The target was a bacterial MIP18 family-like domain-containing protein.

Target sequence: MIDEPEKLKQKVLAALGAVRDPSTGMQVTDLPLLDKLEIDENGVIITLTPSSNICPLIFKLGDDMKRAAKQAAPDLPIRFIINNHRQKREVEECLSDI

Starting nanobody, numbered sequentially along the chain: QVQLQESGGGLVQAGGSLRLSCAASGTISSINTMGWYRQAPGKEREFVAAINFLGNTNYADSVKGRFTISRDNAKNTVYLQMNSLKPEDTAVYYCAVSRHIHRLPPDEAYWGQGTQVTVSS

Computed backbone of the complex, before any changes:
Amino acid sequence: MIDEPEKLKQKVLAALGAVRDPSTGMQVTDLPLLDKLEIDENGVIITLTPSSNICPLIFKLGDDMKRAAKQAAPDLPIRFIINNHRQKREVEECLSDI
Amino acid sequence: QVQLQESGGGLVQAGGSLRLSCAASGTISSINTMGWYRQAPGKEREFVAAINFLGNTNYADSVKGRFTISRDNAKNTVYLQMNSLKPEDTAVYYCAVSRHIHRLPPDEAYWGQGTQVTVSS
């Protein structure tokens, strides 16, 4: 059971604010790509929904987000759900803790 | 499951003010965007305002400058301060919440029961 999940969510979001999209310079937290951030009993869940199903930056940005989230929540698994991507399974397996 | 409790509606003269509140409870860790829709008799439900967990706000053009949305994350409560009210603001106001950080789509939202706002001329 996660104690104070709203505080953890704020901490993770603050850490994600340090991740920038290299093509636009925008913080990832301002991009539609970062669709949902959720805390459940098993850890942190990050849902990414790219605008294109062939987005080449999904692995790089996902990895940067994972690193940032791990800094904010070092003792919890980080899982990714990838929508609208032809390599959904590969990205999810690459990024998610098990 | 998310439960939404709305309050603050009522009858007010044109030019007056009301403040709506909506408190969320239940599985609230999945709520990322909170906001308000309204529905006048015989009209479709329309977007009013939204605020996300980051503090970003969005307003319908018809309320910009008159309505202010805010949230208290510690209380999981969203507020709508409605100033300079007009008779055309008369509607049932619905609290809505979404799992999406950047959207409050009506087909994926969790809805309150609504609170009546009546603005008399």

All structures and binding effects described here came from computation rather than measurement.

## Round 1: Ser29Asn

In the binder's CDR1 loop, Ser29 was swapped for asparagine. The serine had rested against target Pro5 and hydrogen-bonded to the Ile39 backbone, while its own backbone bonded to Lys9. The predicted affinity conferred by Ser29Asn roughly equalled that of the starting design, which remained the running best. Only the Ile39 bond disappeared, suggesting that it contributed little.

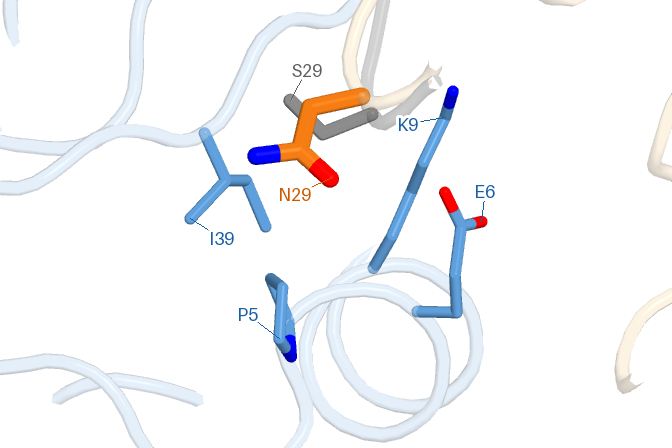
Ser29Asn, with the old side chain in gray, the new one in orange and target Pro5, Glu6, Lys9 and Ile39 in blue. Each close-up shows one of several predicted models, with close polar atoms joined by dashes; the text goes by what most predictions agree on, which may be fewer bonds.

## Round 2: Ile101Gln

Glutamine replaced CDR3 Ile101, which had packed against target Leu34, Asp35 and Lys36 and paired backbones with Asp35. This change decreased the binder's predicted affinity. The backbone hydrogen bond survived but the packing did not, so the site probably needed a hydrophobic side chain.

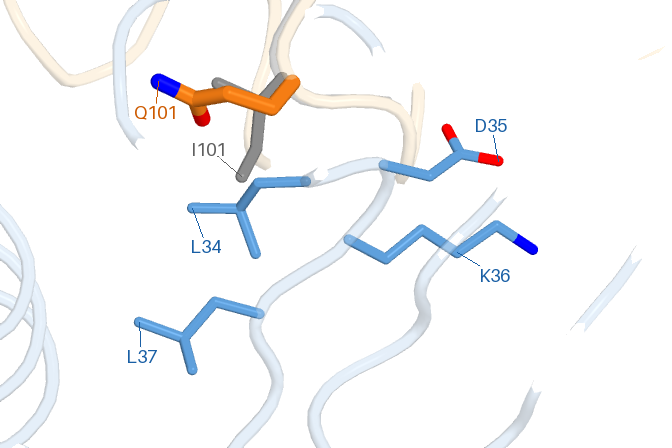
Ile101Gln beside target residues Leu34 to Leu37.

## Round 3: Ile31Asn

CDR1 Ile31, whose backbone had hydrogen-bonded to target Lys9, became asparagine. With Ile31Asn in place, the modelled target was engaged less well than by the running best. The asparagine bonded to the target's Leu37 backbone, while binder Ser29 and Ser30 traded their hydrogen bonds for others. The isoleucine may have supported a more favorable loop arrangement.

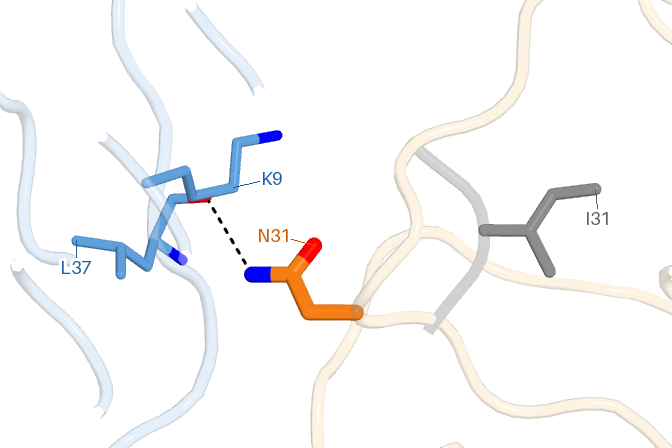
Ile31Asn near target Lys9 and Leu37, with the old binder laid onto the new pose.

## Round 4: Asn32His

Histidine replaced CDR1 Asn32, which had hydrogen-bonded to both Lys9 and the Leu37 backbone of the target. In short, Asn32His likely meant worse binding. The ring kept the Leu37 bond but merely leaned on Lys9, and neighboring binder residues lost bonds. An amide can donate and accept hydrogen bonds at once, and histidine apparently could not copy that geometry.

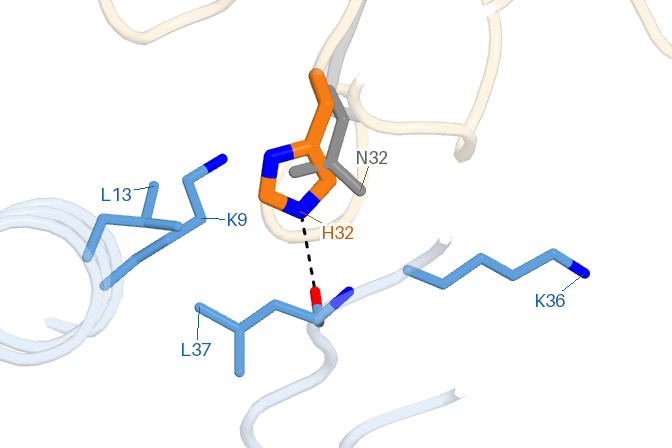
Asn32His among target Lys9, Leu13, Lys36 and Leu37.

## Round 5: His100Gln

CDR3 His100, which had hydrogen-bonded to target Asp35 and lain against Lys36, became glutamine. The substitution reduced computed affinity. Glutamine preserved the packing but missed Asp35, a plausible cause of the decline.

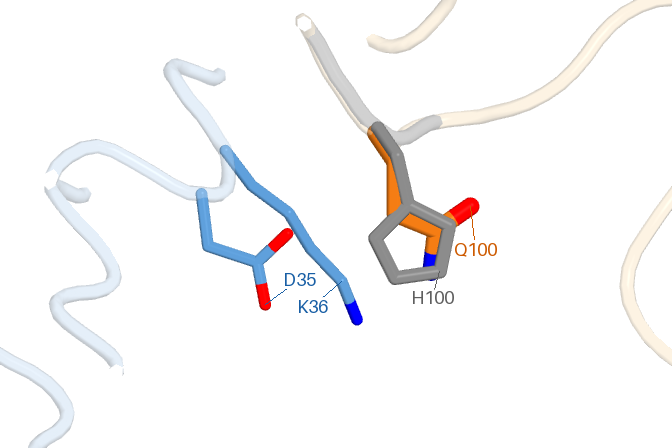
His100Gln with target Asp35 and Lys36.

## Round 6: Ser30Asp

Aspartate replaced CDR1 Ser30, which had touched and hydrogen-bonded to target Glu38. The predicted affinity conferred by Ser30Asp trailed that of the running best. Two negative charges now sat close together and probably repelled each other. Binder Ser29 also lost its bond to target Ile39.

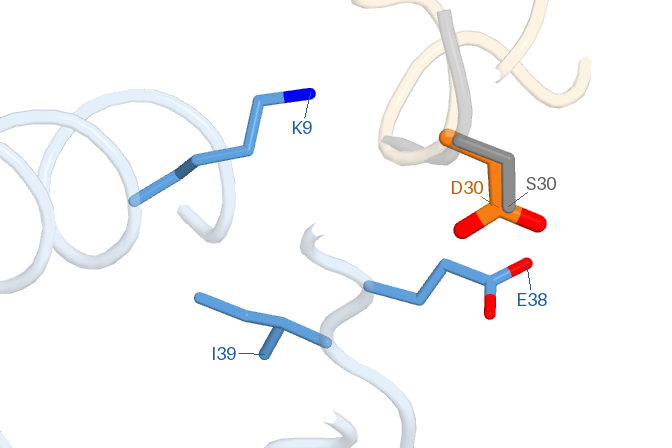
Ser30Asp near target Lys9, Glu38 and Ile39.

## Round 7: Asn56Ser

CDR2 Asn56, which had only grazed target Asp30, was swapped for serine. The change scarcely altered the binder's predicted affinity and was not kept. Serine made no lasting contact, consistent with a position on the fringe of the interface.

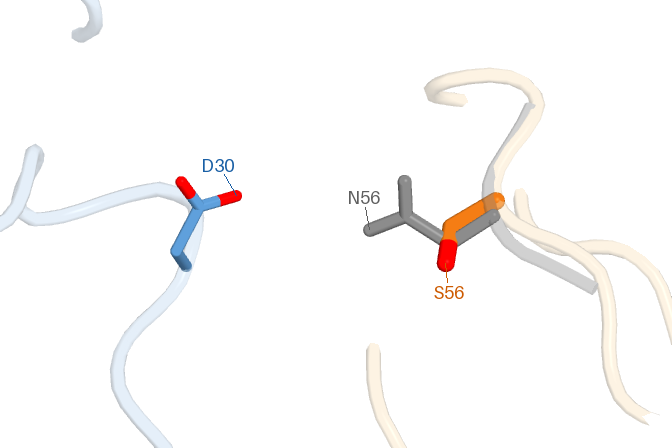
Asn56Ser and target Asp30.

## Round 8: Phe53Ile

Isoleucine replaced CDR2 Phe53, whose ring had lain across Lys9, Gln10 and Leu13 on a target helix. With Phe53Ile in place, the target was predicted to be engaged better, and this variant became the running best. Isoleucine packed against Leu13 alone, while binder Ser29 gained packing with target Ile39. The smaller hydrophobic group may have let the binder settle more comfortably, although the contacts did not establish why.

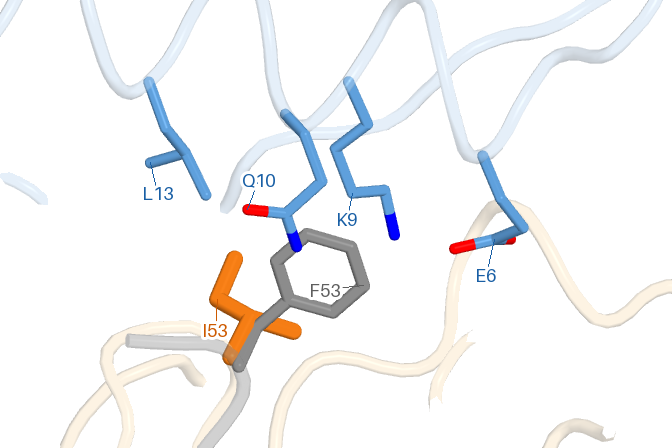
Phe53Ile beside target Glu6, Lys9, Gln10 and Leu13.

## Round 9: Asn32Leu

Binder Asn32, still bridging target Lys9 and the Leu37 backbone, became leucine. The verdict on Asn32Leu was likely far worse binding. Leucine touched target Lys9, Lys36 and Leu37 but could form neither hydrogen bond, and binder Ser29 lost its hold on Pro5 and Ile39. Similar size apparently could not make up for missing polarity.

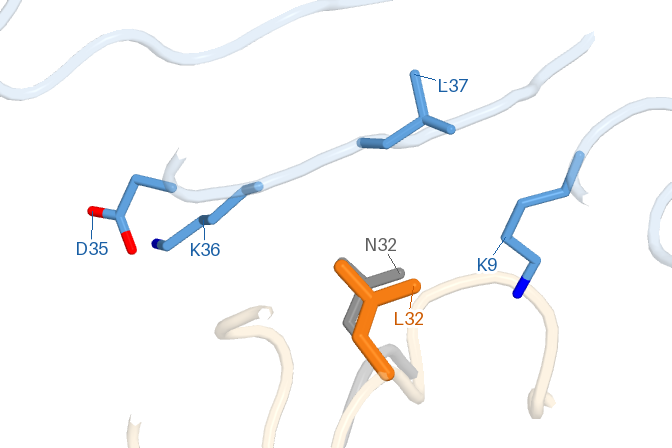
Asn32Leu among target Lys9, Asp35, Lys36 and Leu37.

## Round 10: Asn32Glu

Glutamate next replaced the same bridging asparagine. The substitution sharply reduced predicted affinity. Glutamate formed a salt bridge with target Lys9, but the Leu37 bond vanished, along with neighboring CDR1 contacts. A charged carboxylate cannot donate a hydrogen bond, which the target backbone probably required here.

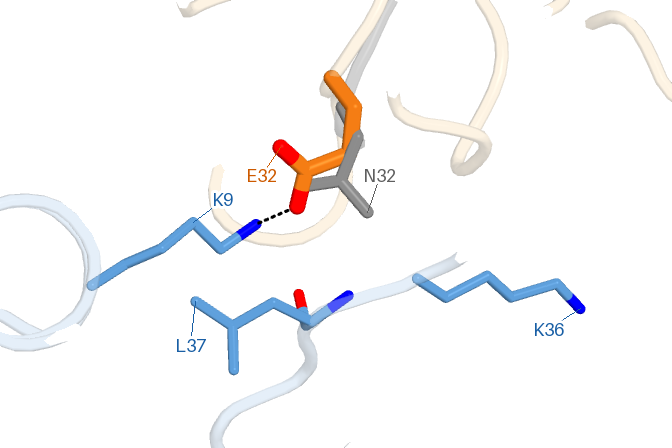
Asn32Glu with target Lys9, Lys36 and Leu37.

## Round 11: His102Val

Valine replaced CDR3 His102, which had hydrogen-bonded to the backbones of target Thr29, Leu31 and Leu34 and nestled against Asp30, Leu31 and Pro32. The computed affinity conferred by His102Val fell far behind that of the running best. No reliable binding pose emerged. Valine's side chain cannot form hydrogen bonds, so the swap probably removed an anchor.

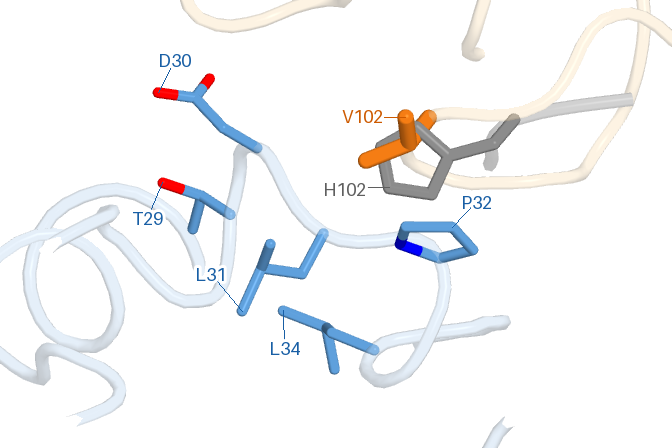
His102Val with target Thr29, Asp30, Leu31, Pro32 and Leu34.

## Round 12: Ser29Asp

Binder Ser29, then contacting target Pro5, Lys9 and Ile39, became aspartate. The change left the binder's expected affinity about the same, and serine stayed. Aspartate gained a salt bridge with target Lys9 and paired backbones with Ile39, but also approached the negative Glu6. Gains and penalties may have cancelled.

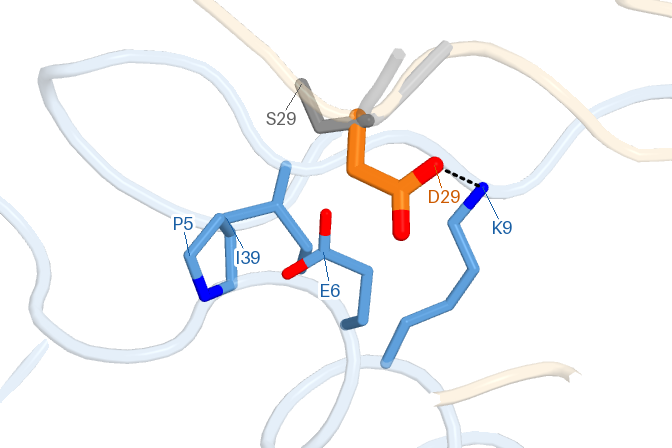
Ser29Asp among target Pro5, Glu6, Lys9 and Ile39.

## Round 13: Ser29Phe

The same serine, beside target Pro5, Lys9 and Ile39, was swapped for phenylalanine. In the prediction, the target was engaged about as well as by the running best, which was retained. Phenylalanine kept the Pro5 packing and the backbone bond to Lys9 but lost Ile39. This position seemed to tolerate very different side chains.

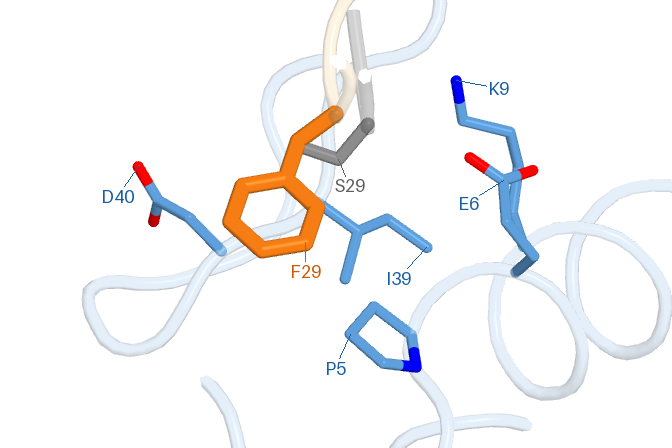
Ser29Phe near target Pro5, Glu6, Lys9, Ile39 and Asp40.

## Round 14: Asn32Val

Valine replaced binder Asn32, the hydrogen-bonding partner of target Lys9 and Leu37. Put briefly, binding was likely much worse. The binder could not be placed with confidence. As with leucine, the absence of a polar group was the probable cause.

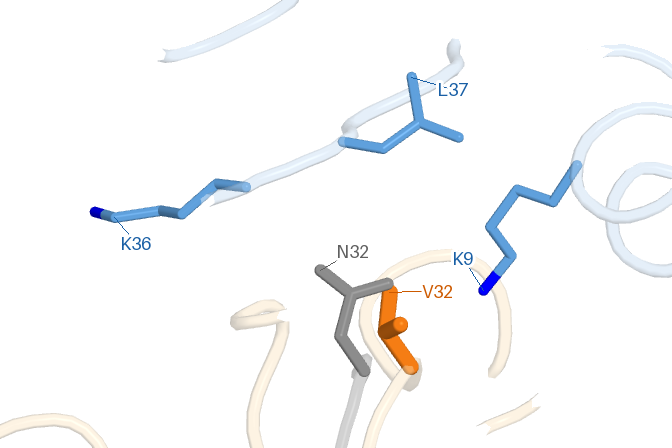
Asn32Val with target Lys9, Lys36 and Leu37.

## Round 15: His100Asn

Binder His100, in contact with target Asp35 and Lys36, became asparagine. The substitution lowered modelled affinity. Asparagine kept the Asp35 bond and lost the Lys36 packing, the reverse of glutamine, and a new salt bridge from binder Arg103 to Asp35 did not compensate. Histidine may have been favored because it could supply both contacts.

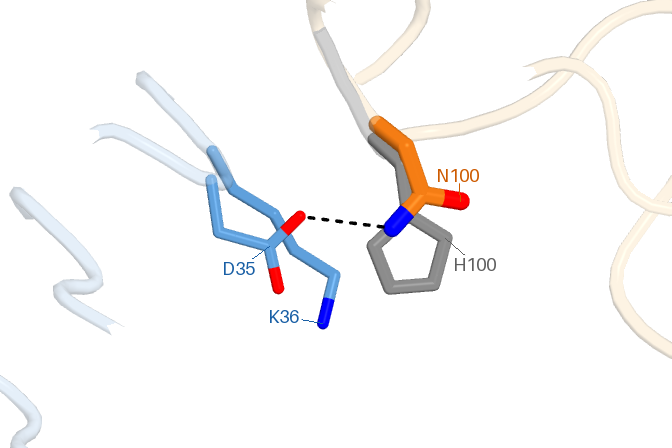
His100Asn beside target Asp35 and Lys36.

## Round 16: Ile28Gly

Glycine replaced CDR1 Ile28, which had only brushed target Glu6 and Lys9. The predicted affinity conferred by Ile28Gly exceeded that of the running best, and the swap was carried forward with Phe53Ile.

Glycine itself made little contact, but its neighbors rearranged. Binder Ser29 now hydrogen-bonded to target Glu6 and Lys9 through its side chain and paired backbones with Ile39, while binder Ser30 gave up its bond to Glu38. Glycine's backbone freedom probably allowed the loop a better fit.

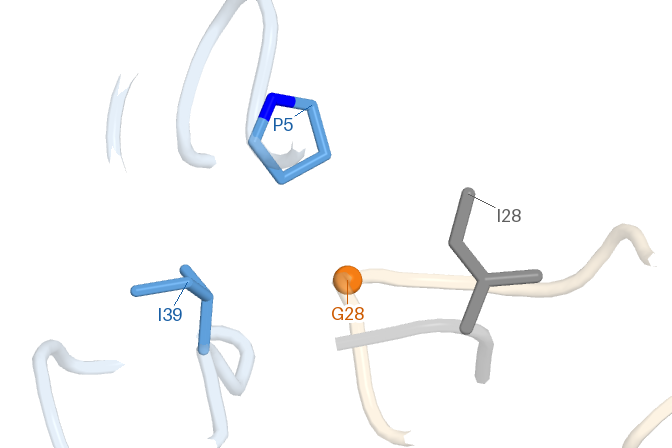
Ile28Gly near target Pro5 and Ile39, with the old binder laid onto the new pose.

## Round 17: Ile101Glu

Binder Ile101, still seated against target Leu34, Asp35 and Lys36, became glutamate. This change greatly decreased the binder's predicted affinity. No dependable pose was found. Glutamate probably shared glutamine's poor packing and added a negative charge beside target Asp35.

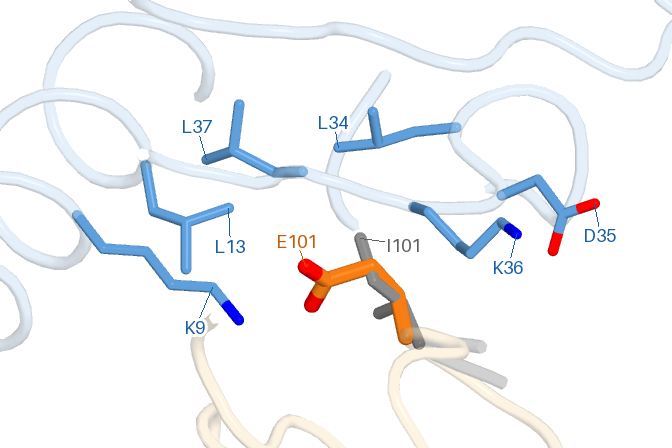
Ile101Glu with target Lys9, Leu13 and Leu34 to Leu37.

## Round 18: Asn32Lys

Lysine replaced binder Asn32, which still linked target Lys9 and Leu37. With Asn32Lys in place, predicted engagement of the target was far poorer than for the running best. The pose was too uncertain to interpret, but a long, positive side chain probably fitted badly and repelled target Lys9.

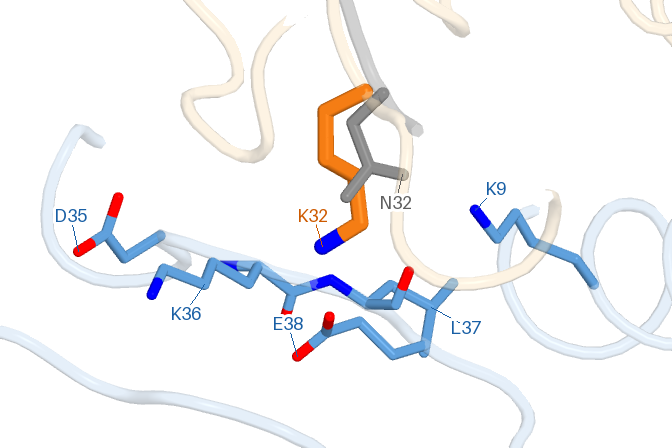
Asn32Lys laid onto the earlier design's pose, near target Lys9 and Asp35 to Glu38.

## Round 19: Ser30Ile

Binder Ser30, by then only skimming target Lys9 and Glu38, became isoleucine. In short, binding was likely unchanged, and the swap was not kept. Isoleucine rested against Glu38, and binder Ser29 regained its backbone bond to Lys9, but neither contact seemed to add much.

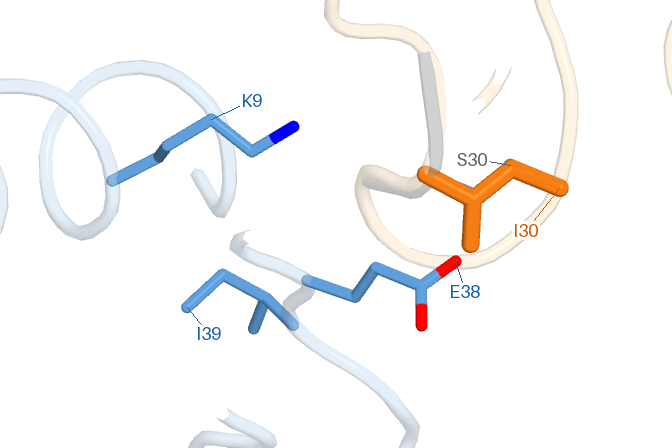
Ser30Ile beside target Lys9, Glu38 and Ile39.

## What the predictions favored

The best design overall carried Ile28Gly and Phe53Ile. It was predicted to bind far better than the starting nanobody, with a confidently modelled interface.

Final sequence: QVQLQESGGGLVQAGGSLRLSCAASGTGSSINTMGWYRQAPGKEREFVAAINILGNTNYADSVKGRFTISRDNAKNTVYLQMNSLKPEDTAVYYCAVSRHIHRLPPDEAYWGQGTQVTVSS

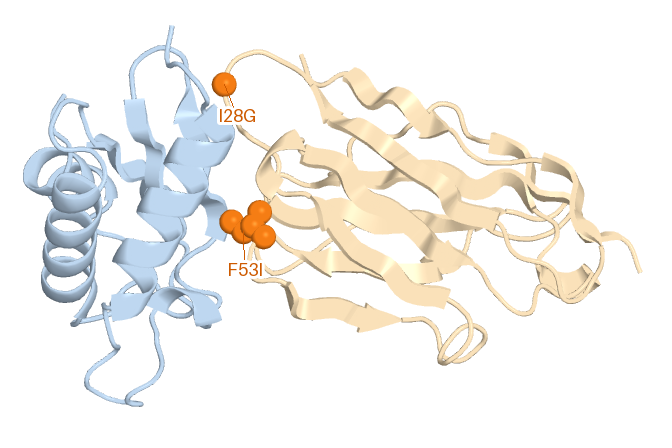
The final complex, with the target in pale blue, the binder in pale orange and the Ile28Gly and Phe53Ile swaps as orange spheres.

The predictions favored a binder that gripped the target's strand from Asp35 to Ile39 and the residues just before it, largely through their backbone. Three binder positions appeared to carry the interface. Position 32 needed asparagine's compact amide to bridge target Lys9 and Leu37, position 101 a hydrophobic side chain against Leu34 to Lys36, and position 102 a hydrogen-bonding histidine against the backbone of Thr29, Leu31 and Leu34. At binder position 100, histidine was preferred to either amide.

Around this core, the models favored a compact hydrophobic residue at binder position 53 facing target Leu13, glycine at 28 and isoleucine at 31. Positions 29 and 56 tolerated the swaps tried, and position 30 accepted isoleucine. The changes to avoid were replacing binder Asn32, removing the polar ring of His102, putting a polar or charged group at 101, and placing an acid at 30 beside target Glu38.